The target is the bleomycin resistance protein from Alphaproteobacteria.

Target sequence: MRFNALIPELGVTDLAKSLDFYVGLIGFSVAYDRPEEGFAFLELGEAQLMLDTIGMGRTIGEDEPILGGGINFQLEVADLASIVARLKAAGWPLVLGPEERRYRTSEGEKAQRQLWVRDPDGYLLRPFQPVD

Starting minibinder sequence: SEAKQNAYLLSYLLRARPLDPEGKEIIRSLLELYREGYENSSDDEREELRAIGRRAVRAFAERLEEEGIDFDYDDYILDDGNIDVDALLDFLR

Predicted complex (target, then binder):
């Protein structure tokens, strides 16, 4: 297993609920976990993300970061339509989308399909799929 | 794995999906996928699936208790620790 140069670690209030979201709804896989420590390491394609339960291990204390404040995660996915279908089946609200956005770049106009969704703790996730 | 993804999705739906006819049908479909995934899994993966399943049924029992609906966790767990898919399907018919 190879670690990315940067791997976000999210403090979560309930690891089980977070796994339902990241694995069940979004489609991450658990690469490994330490359930007794409230920890899971997740992968989706090349993306890596850690979940760590607040109050277990080293994420507790009065210096804990504000959950999700000022941060969001743009996540490239291979199959946004399947994620939309699972979110819809679950009745999980979207913040924005699904939609297609067009952007001007130095190489011409590009497009992607995207949506915005909050996880159980309010972390903003922005899955997108490039359109060729 | 797809089996574990389906088990986690089932866990969410049992916890939060309204049990109108559409919700029941989606959950029944996922229960069948859980059973199929379990039967096709290795012994180690089966133990993982059993753990996810028990957590899902416990959350469901807690939800239904809050809604005033009789649902005893122990009636939906088999002797080997796996969830009782047939009993759950009967409950959701």
């Amino acid at each position: 297993m190879r670690f990315n140069a940067l791997i976000p670690e999210l403090g979560v209030t309930d690891l089980a609920k977070s796994l339902d979201f990241y694995v069940g709804l979004i489609g991450f896989s658990v690469a490994y976990d330490r359930p007794e420590e409230g920890f899971a390491f997740l992968e989706l394609g090349e993306a890596q993300l850690m979940l760590d339960t607040i109050g277990m291990g080293r994420t507790i204390g009065e210096d804990e970061p504000i959950l999700g404040g000022g941060i969001n995660f743009q996540l490239e996915v291979a199959d946004l339509a399947s994620i939309v279908a699972r979110l819809k089946a679950a009745g999980w609200p979207l913040v924005l989308g699904p939609e297609e956005r067009r952007y001007r770049t130095s190489e011409g106009e590009k497009a992607q399909r995207q949506l915005w969704v909050r996880d159980p703790d309010g972390y903003l996730l922005r899955p997108f799929q490039p359109v060729d | 794995s797809e089996a574990k993804q389906n088990a986690y999705l089932l866990s969410y739906l049992l916890r939060a999906r309204p049990l109108d006819p559409e919700g029941k049908e989606i959950i029944r479909s996922l229960l069948e996928l859980y059973r199929e995934g379990y039967e096709n899994s290795s012994d180690d993966e089966r133990e993982e699936l059993r753990a996810i399943g028990r957590r899902a049924v416990r959350a469901f029992a807690e939800r239904l208790e809050e809604e005033g609906i009789d649902f005893d966790y122990d009636d939906y767990i088999l002797d080997d620790g796996n969830i009782d898919v047939d009993a759950l399907l009967d409950f959701l018919r």

All structures and effects on binding described here come from calculation, and none has been measured.

## Variant 1: L13I

L13I changes a leucine in the binder's first helix that rests against target A90. Predicted binding is reduced, and the starting design remains the parent sequence. The variant has no reliable placement on the target. Isoleucine is as large as leucine and similarly hydrophobic, so the likely problem is shape: it branches closer to the backbone.

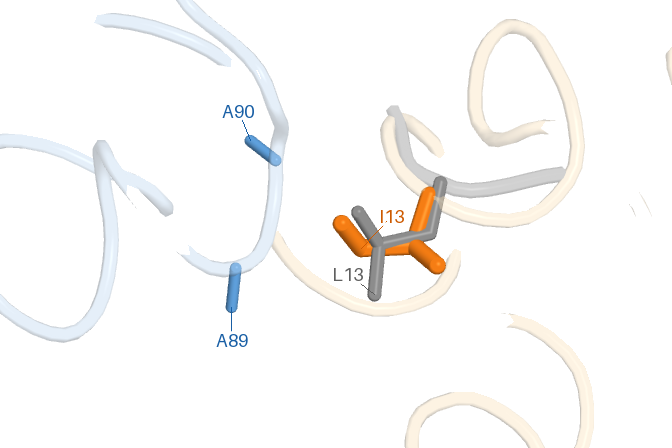
L13I beside target A89 and A90, with the old side chain in gray, the new one in orange and target residues in blue. Throughout, dashed lines are the polar contacts of just the one model drawn; a bond that most other predictions lack is treated as absent in the text.

## Variant 2: I26T

In the binder's second helix, I26T puts a smaller, more polar residue in place of an isoleucine that contacts target A89. Predicted binding is essentially unchanged, and the replacement is not kept. Threonine only grazes A89, which suggests that close packing here contributes little.

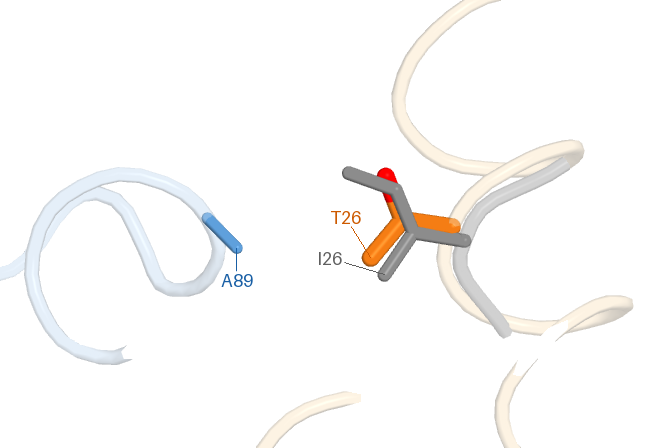
I26T next to target A89.

## Variant 3: R17Y

Binder R17 lies in a loop and hydrogen bonds to the backbone of target A89. Its replacement R17Y is strongly disfavored by the calculation. No dependable model of the complex emerges. A rigid ring probably cannot present a hydrogen bond donor to that backbone as the long, flexible arginine does.

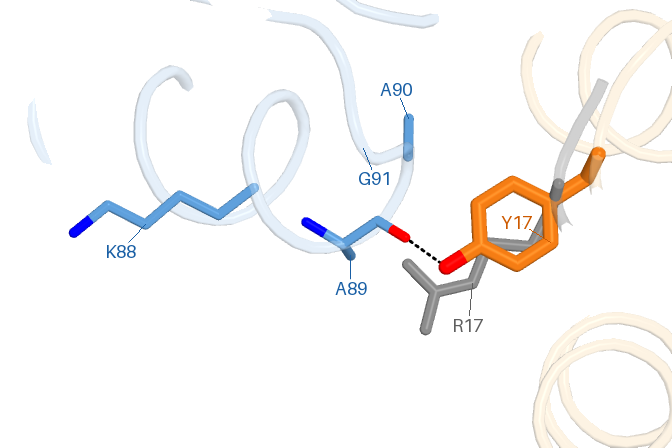
R17Y with target K88, A89, A90 and G91.

## Variant 4: Q5R

Q5R lengthens and adds positive charge to a first-helix side chain that lies against target V23 and G24. The modelled interaction gets stronger, and this variant becomes the parent sequence. The arginine keeps the G24 contact and trades V23 for target R86. This brings two positive charges close together, so the gain may come from packing that outweighs the repulsion, though the contacts do not fully explain it.

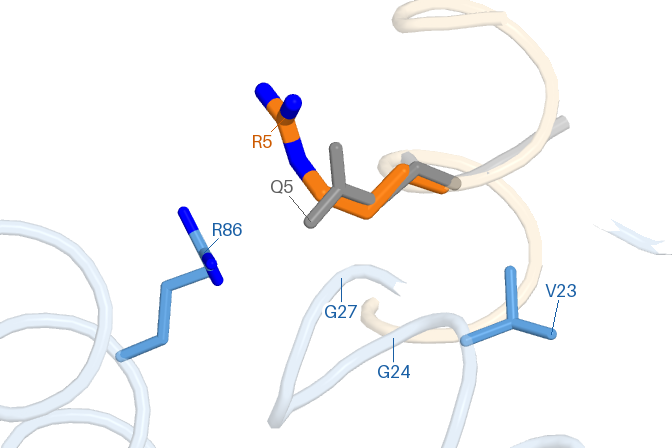
Q5R among target V23, G24, G27 and R86.

## Variant 5: R15Y

R15, in the binder's first helix, leans on target K17 and forms a salt bridge with target D20. With R15Y, predicted binding is greatly reduced. The variant's position on the target is uncertain, but a neutral tyrosine cannot form the salt bridge, and that loss is a likely cause.

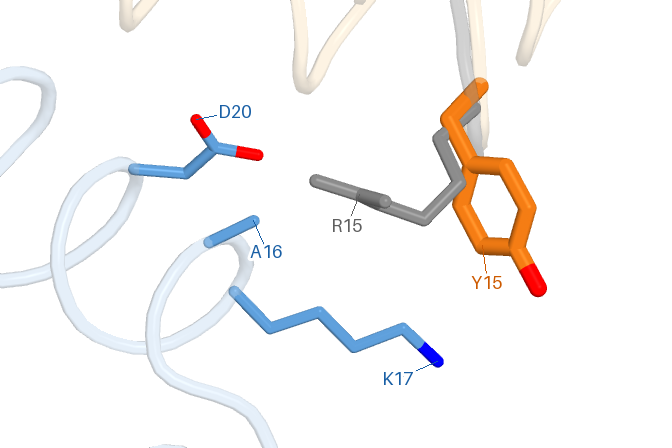
R15Y near target A16, K17 and D20.

## Variant 6: L9S

L9S shortens a first-helix side chain that touches target G24 and R86. The change is computed to be highly unfavorable, and it yields no trustworthy bound structure. Small, polar serine presumably leaves a gap over the glycine, which has no side chain of its own to fill the space.

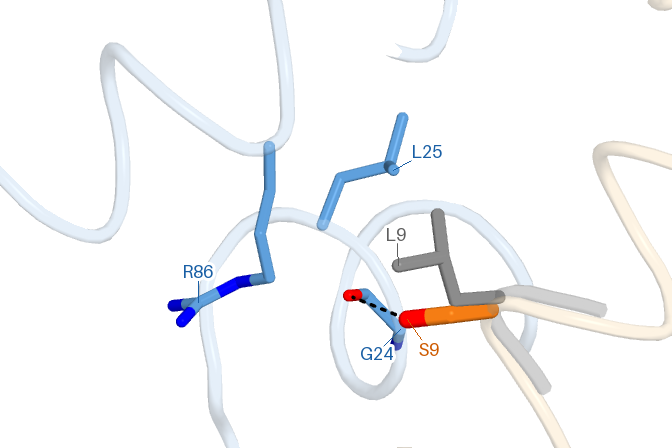
L9S facing target G24, L25 and R86.

## Variant 7: R5E

R5E reverses the charge of the binder's newly acquired arginine, which sits against target G24 and R86. The modelled interaction gets much weaker, so R5 stays. Glutamate might be expected to pair with R86, yet no convincing complex is found. Perhaps arginine's reach and packing matter more here than the nearest charge.

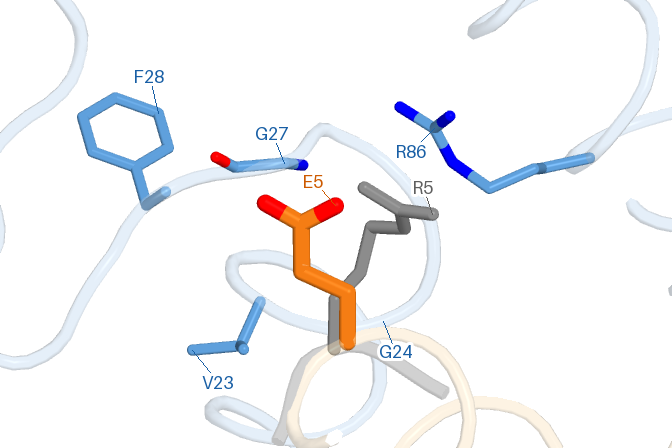
R5E with target V23, G24, G27, F28 and R86.

## Variant 8: L13V

L13V removes one carbon from the first-helix residue that meets target A90. The calculation disfavors it, and leucine is retained. Valine still touches A90, so the contacts alone do not account for the result. Like isoleucine, it branches at the beta carbon, which may suit the helix or the local fit less well.

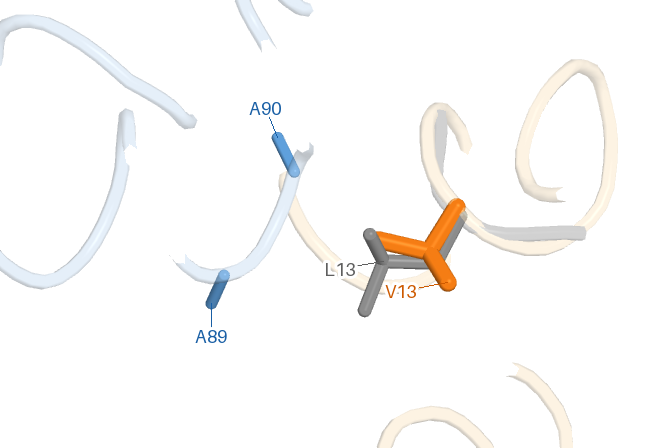
L13V beside target A89 and A90.

## Variant 9: R17Y

R17Y is now made in the parent sequence carrying R5, again replacing the loop arginine that bonds to the backbone of target A89. Predicted binding is sharply reduced, as before, with no well-defined placement. The change at binder position 5 evidently does not make tyrosine acceptable in this loop.

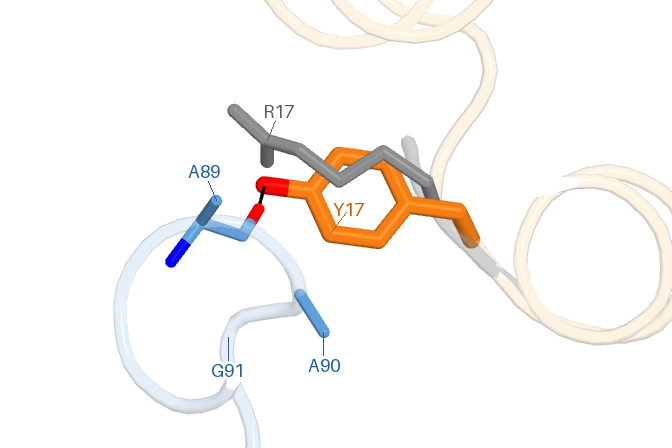
R17Y near target A89, A90 and G91.

## Variant 10: R17H

R17H puts a smaller ring at the same binder position, where arginine donates its hydrogen bond to target A89. This replacement is computed to be unfavorable, though less so than tyrosine. Histidine preserves the backbone bond and adds a contact with target A90. The bond alone therefore seems insufficient, and arginine's length or positive charge may also count.

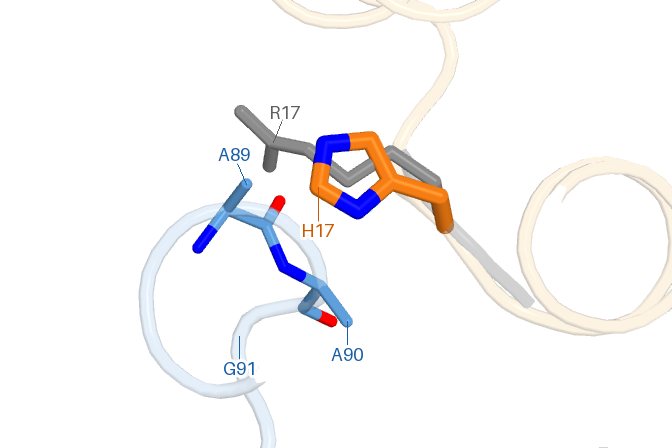
R17H alongside target A89, A90 and G91.

## Variant 11: Y8Q

Binder Y8 extends from the first helix across target L19, D20 and V23. Y8Q is heavily disfavored by the calculation. The bound arrangement cannot be assigned with confidence. Glutamine probably lacks the broad, flat surface needed to cover the target's hydrophobic leucine and valine.

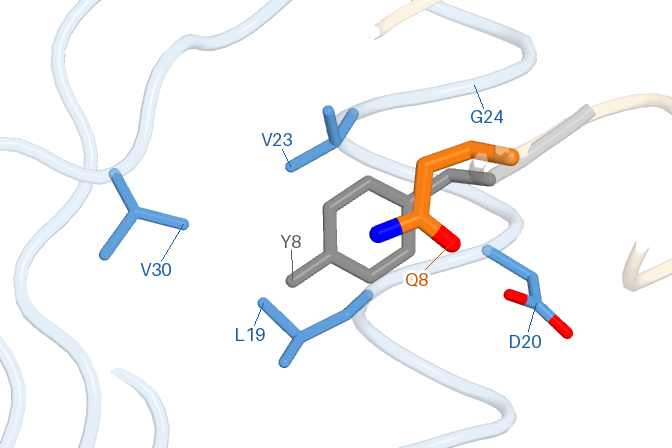
Y8Q with target L19, D20, V23, G24 and V30.

## Variant 12: S11Y

S11Y enlarges a first-helix serine that hydrogen bonds to target D20. The modelled interaction becomes far weaker, and the variant takes up no clear position. Both residues carry a hydroxyl, but tyrosine holds it much farther from the backbone, probably breaking the bond and crowding the interface.

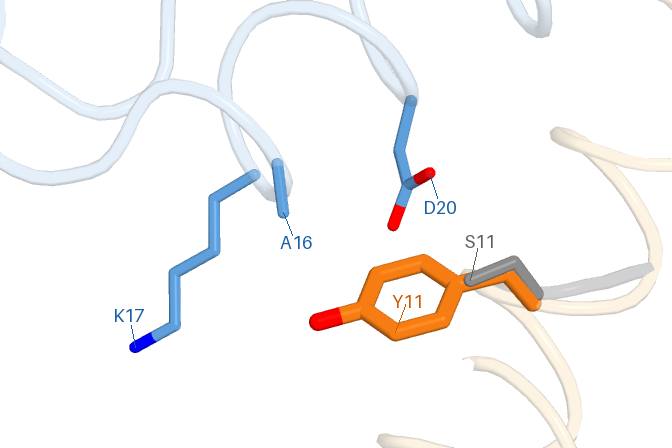
S11Y, overlaid on the parent's pose, with target A16, K17 and D20.

## Variant 13: I26E

I26E introduces a negative charge where the binder's second helix touches target A89. Predicted binding is severely reduced, and no reliable complex is obtained. Since threonine is tolerated here, lost packing is unlikely to be the whole reason. A carboxylate may be costly to shield from water beside an alanine that offers it no countercharge.

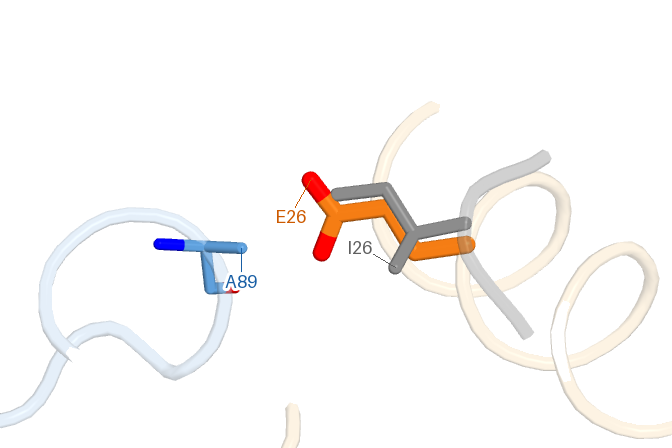
I26E next to target A89.

## Variant 14: R55K

R55K exchanges one positive residue for another in the binder's third helix. The arginine only brushes target A16 in the parent sequence, although it forms a salt bridge with target D20 in the starting model. The calculation strongly disfavors the replacement and leaves its placement unresolved. The faint A16 contact does not explain so large an effect, but arginine's longer reach toward D20 may be involved.

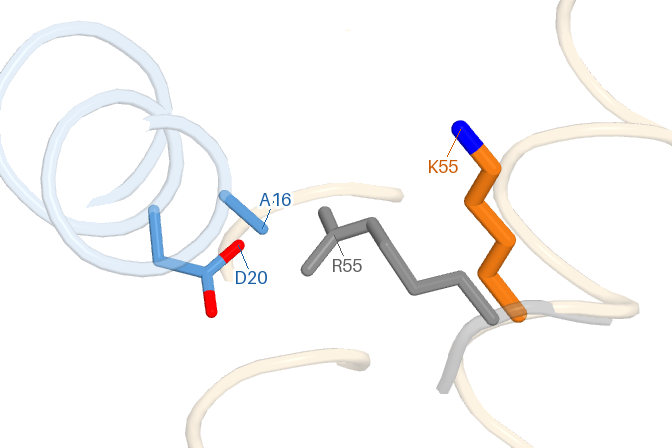
R55K near target A16 and D20.

## Variant 15: Y12R

Y12, in the binder's first helix, nestles against target D20, A90 and W92. Y12R is computed to be very unfavorable. Although arginine could in principle pair with D20, no credible bound structure results. The alanine and tryptophan make this site substantially nonpolar, so it probably accommodates a charge poorly.

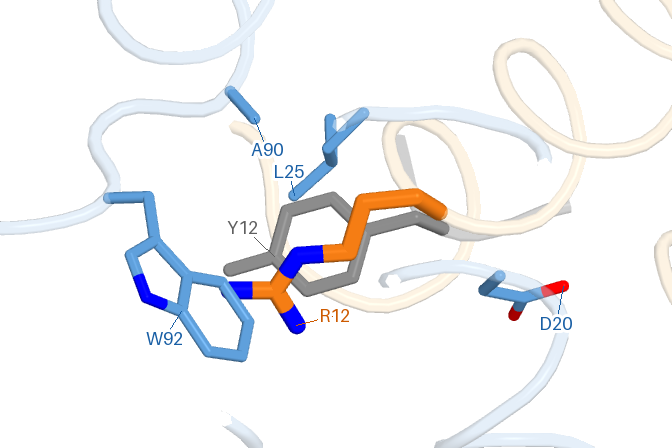
Y12R among target D20, L25, A90 and W92.

## Variant 16: L13E

L13E places an acid at the first-helix position that contacts target A90. The modelled interaction weakens greatly, more than with isoleucine or valine. The variant cannot be positioned reliably, but the pattern suggests that this spot needs nonpolar character first and leucine's particular shape second.

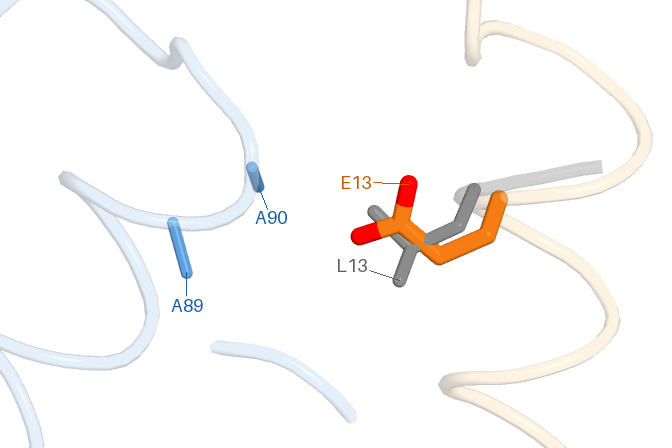
L13E beside target A89 and A90.

## Variant 17: L9F

L9F puts an aromatic ring in place of the first-helix leucine lying on target G24 and R86. Predicted binding is improved, and F9 joins R5 in the parent sequence. Phenylalanine retains both contacts and also reaches target L25. Elsewhere, binder L13 loses touch with target A90, and binder R15 comes near the like charge of target K17. Fuller hydrophobic coverage around G24 plausibly outweighs these shifts, in keeping with the loss seen for serine.

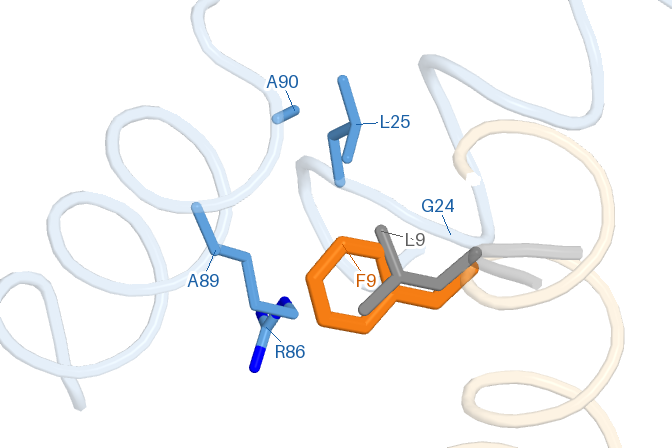
L9F with target G24, L25, R86, A89 and A90.

## Variant 18: Y12M

Y12M substitutes a flexible, nonpolar chain for the first-helix tyrosine that contacts target D20, A90 and W92. The calculation strongly favors it, and M12 is carried forward. Methionine keeps D20 and W92, gives up A90, and gains target F21 and L25. Binder F9 now also touches target A89, and binder L13 regains A90. The slender side chain probably enters a hydrophobic recess that suits neither tyrosine nor arginine, letting its neighbors settle closer.

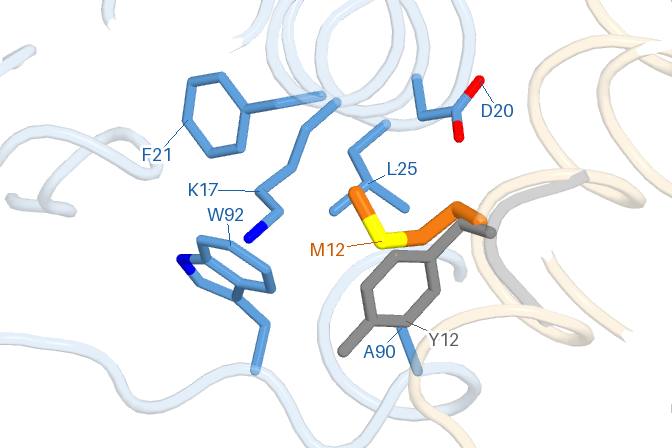
Y12M among target K17, D20, F21, L25, A90 and W92.

## Variant 19: F9Y

F9Y adds a hydroxyl to the binder ring that covers target G24, L25, R86 and A89. Predicted binding is about the same, and the parent sequence keeps phenylalanine. Tyrosine maintains the first three contacts but not A89. The shared ring appears to do the work, with no net benefit from the hydroxyl.

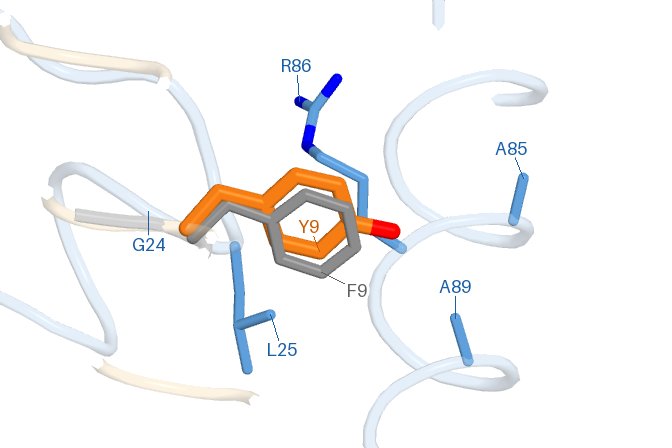
F9Y facing target G24, L25, A85, R86 and A89.

## The resulting design

The best design is variant 18, which combines Q5R, L9F and Y12M. Its predicted binding is greatly improved over the start, and its interface is modelled with confidence.

Final sequence: SEAKRNAYFLSMLLRARPLDPEGKEIIRSLLELYREGYENSSDDEREELRAIGRRAVRAFAERLEEEGIDFDYDDYILDDGNIDVDALLDFLR

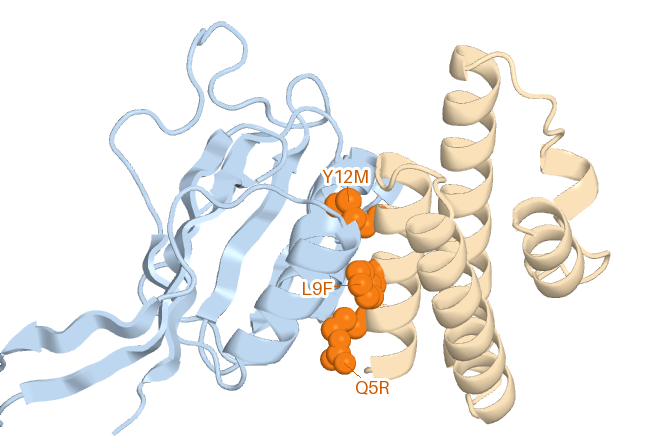
The final complex, with the target in pale blue, the binder in pale orange and the side chains changed by Q5R, L9F and Y12M as orange spheres.

## What the predictions favor

The binder's first helix carries most of the interface. On its hydrophobic side, the predictions favor methionine at position 12 to reach target F21, L25 and W92, and phenylalanine or tyrosine at 9 to cover target G24 and L25. Of the residues tried, tyrosine is preferred at 8, over target L19 and V23, and leucine at 13, against target A90.

For polar contacts, the calculation favors binder S11 and R15 as partners for target D20, and binder R17 for the backbone of target A89. Arginine is also preferred at binder positions 5 and 55, for less clear reasons: in the final model, R5 is merely close to target R86, and R55 has no definite contact. Position 26 accepts isoleucine or threonine.

The predictions argue against glutamate at binder positions 5, 13 and 26, arginine at 12, and smaller polar residues at 8 and 9. They also disfavor beta branching at 13, lysine at 55, and rings in place of the hydrogen bond donors at 11, 15 and 17.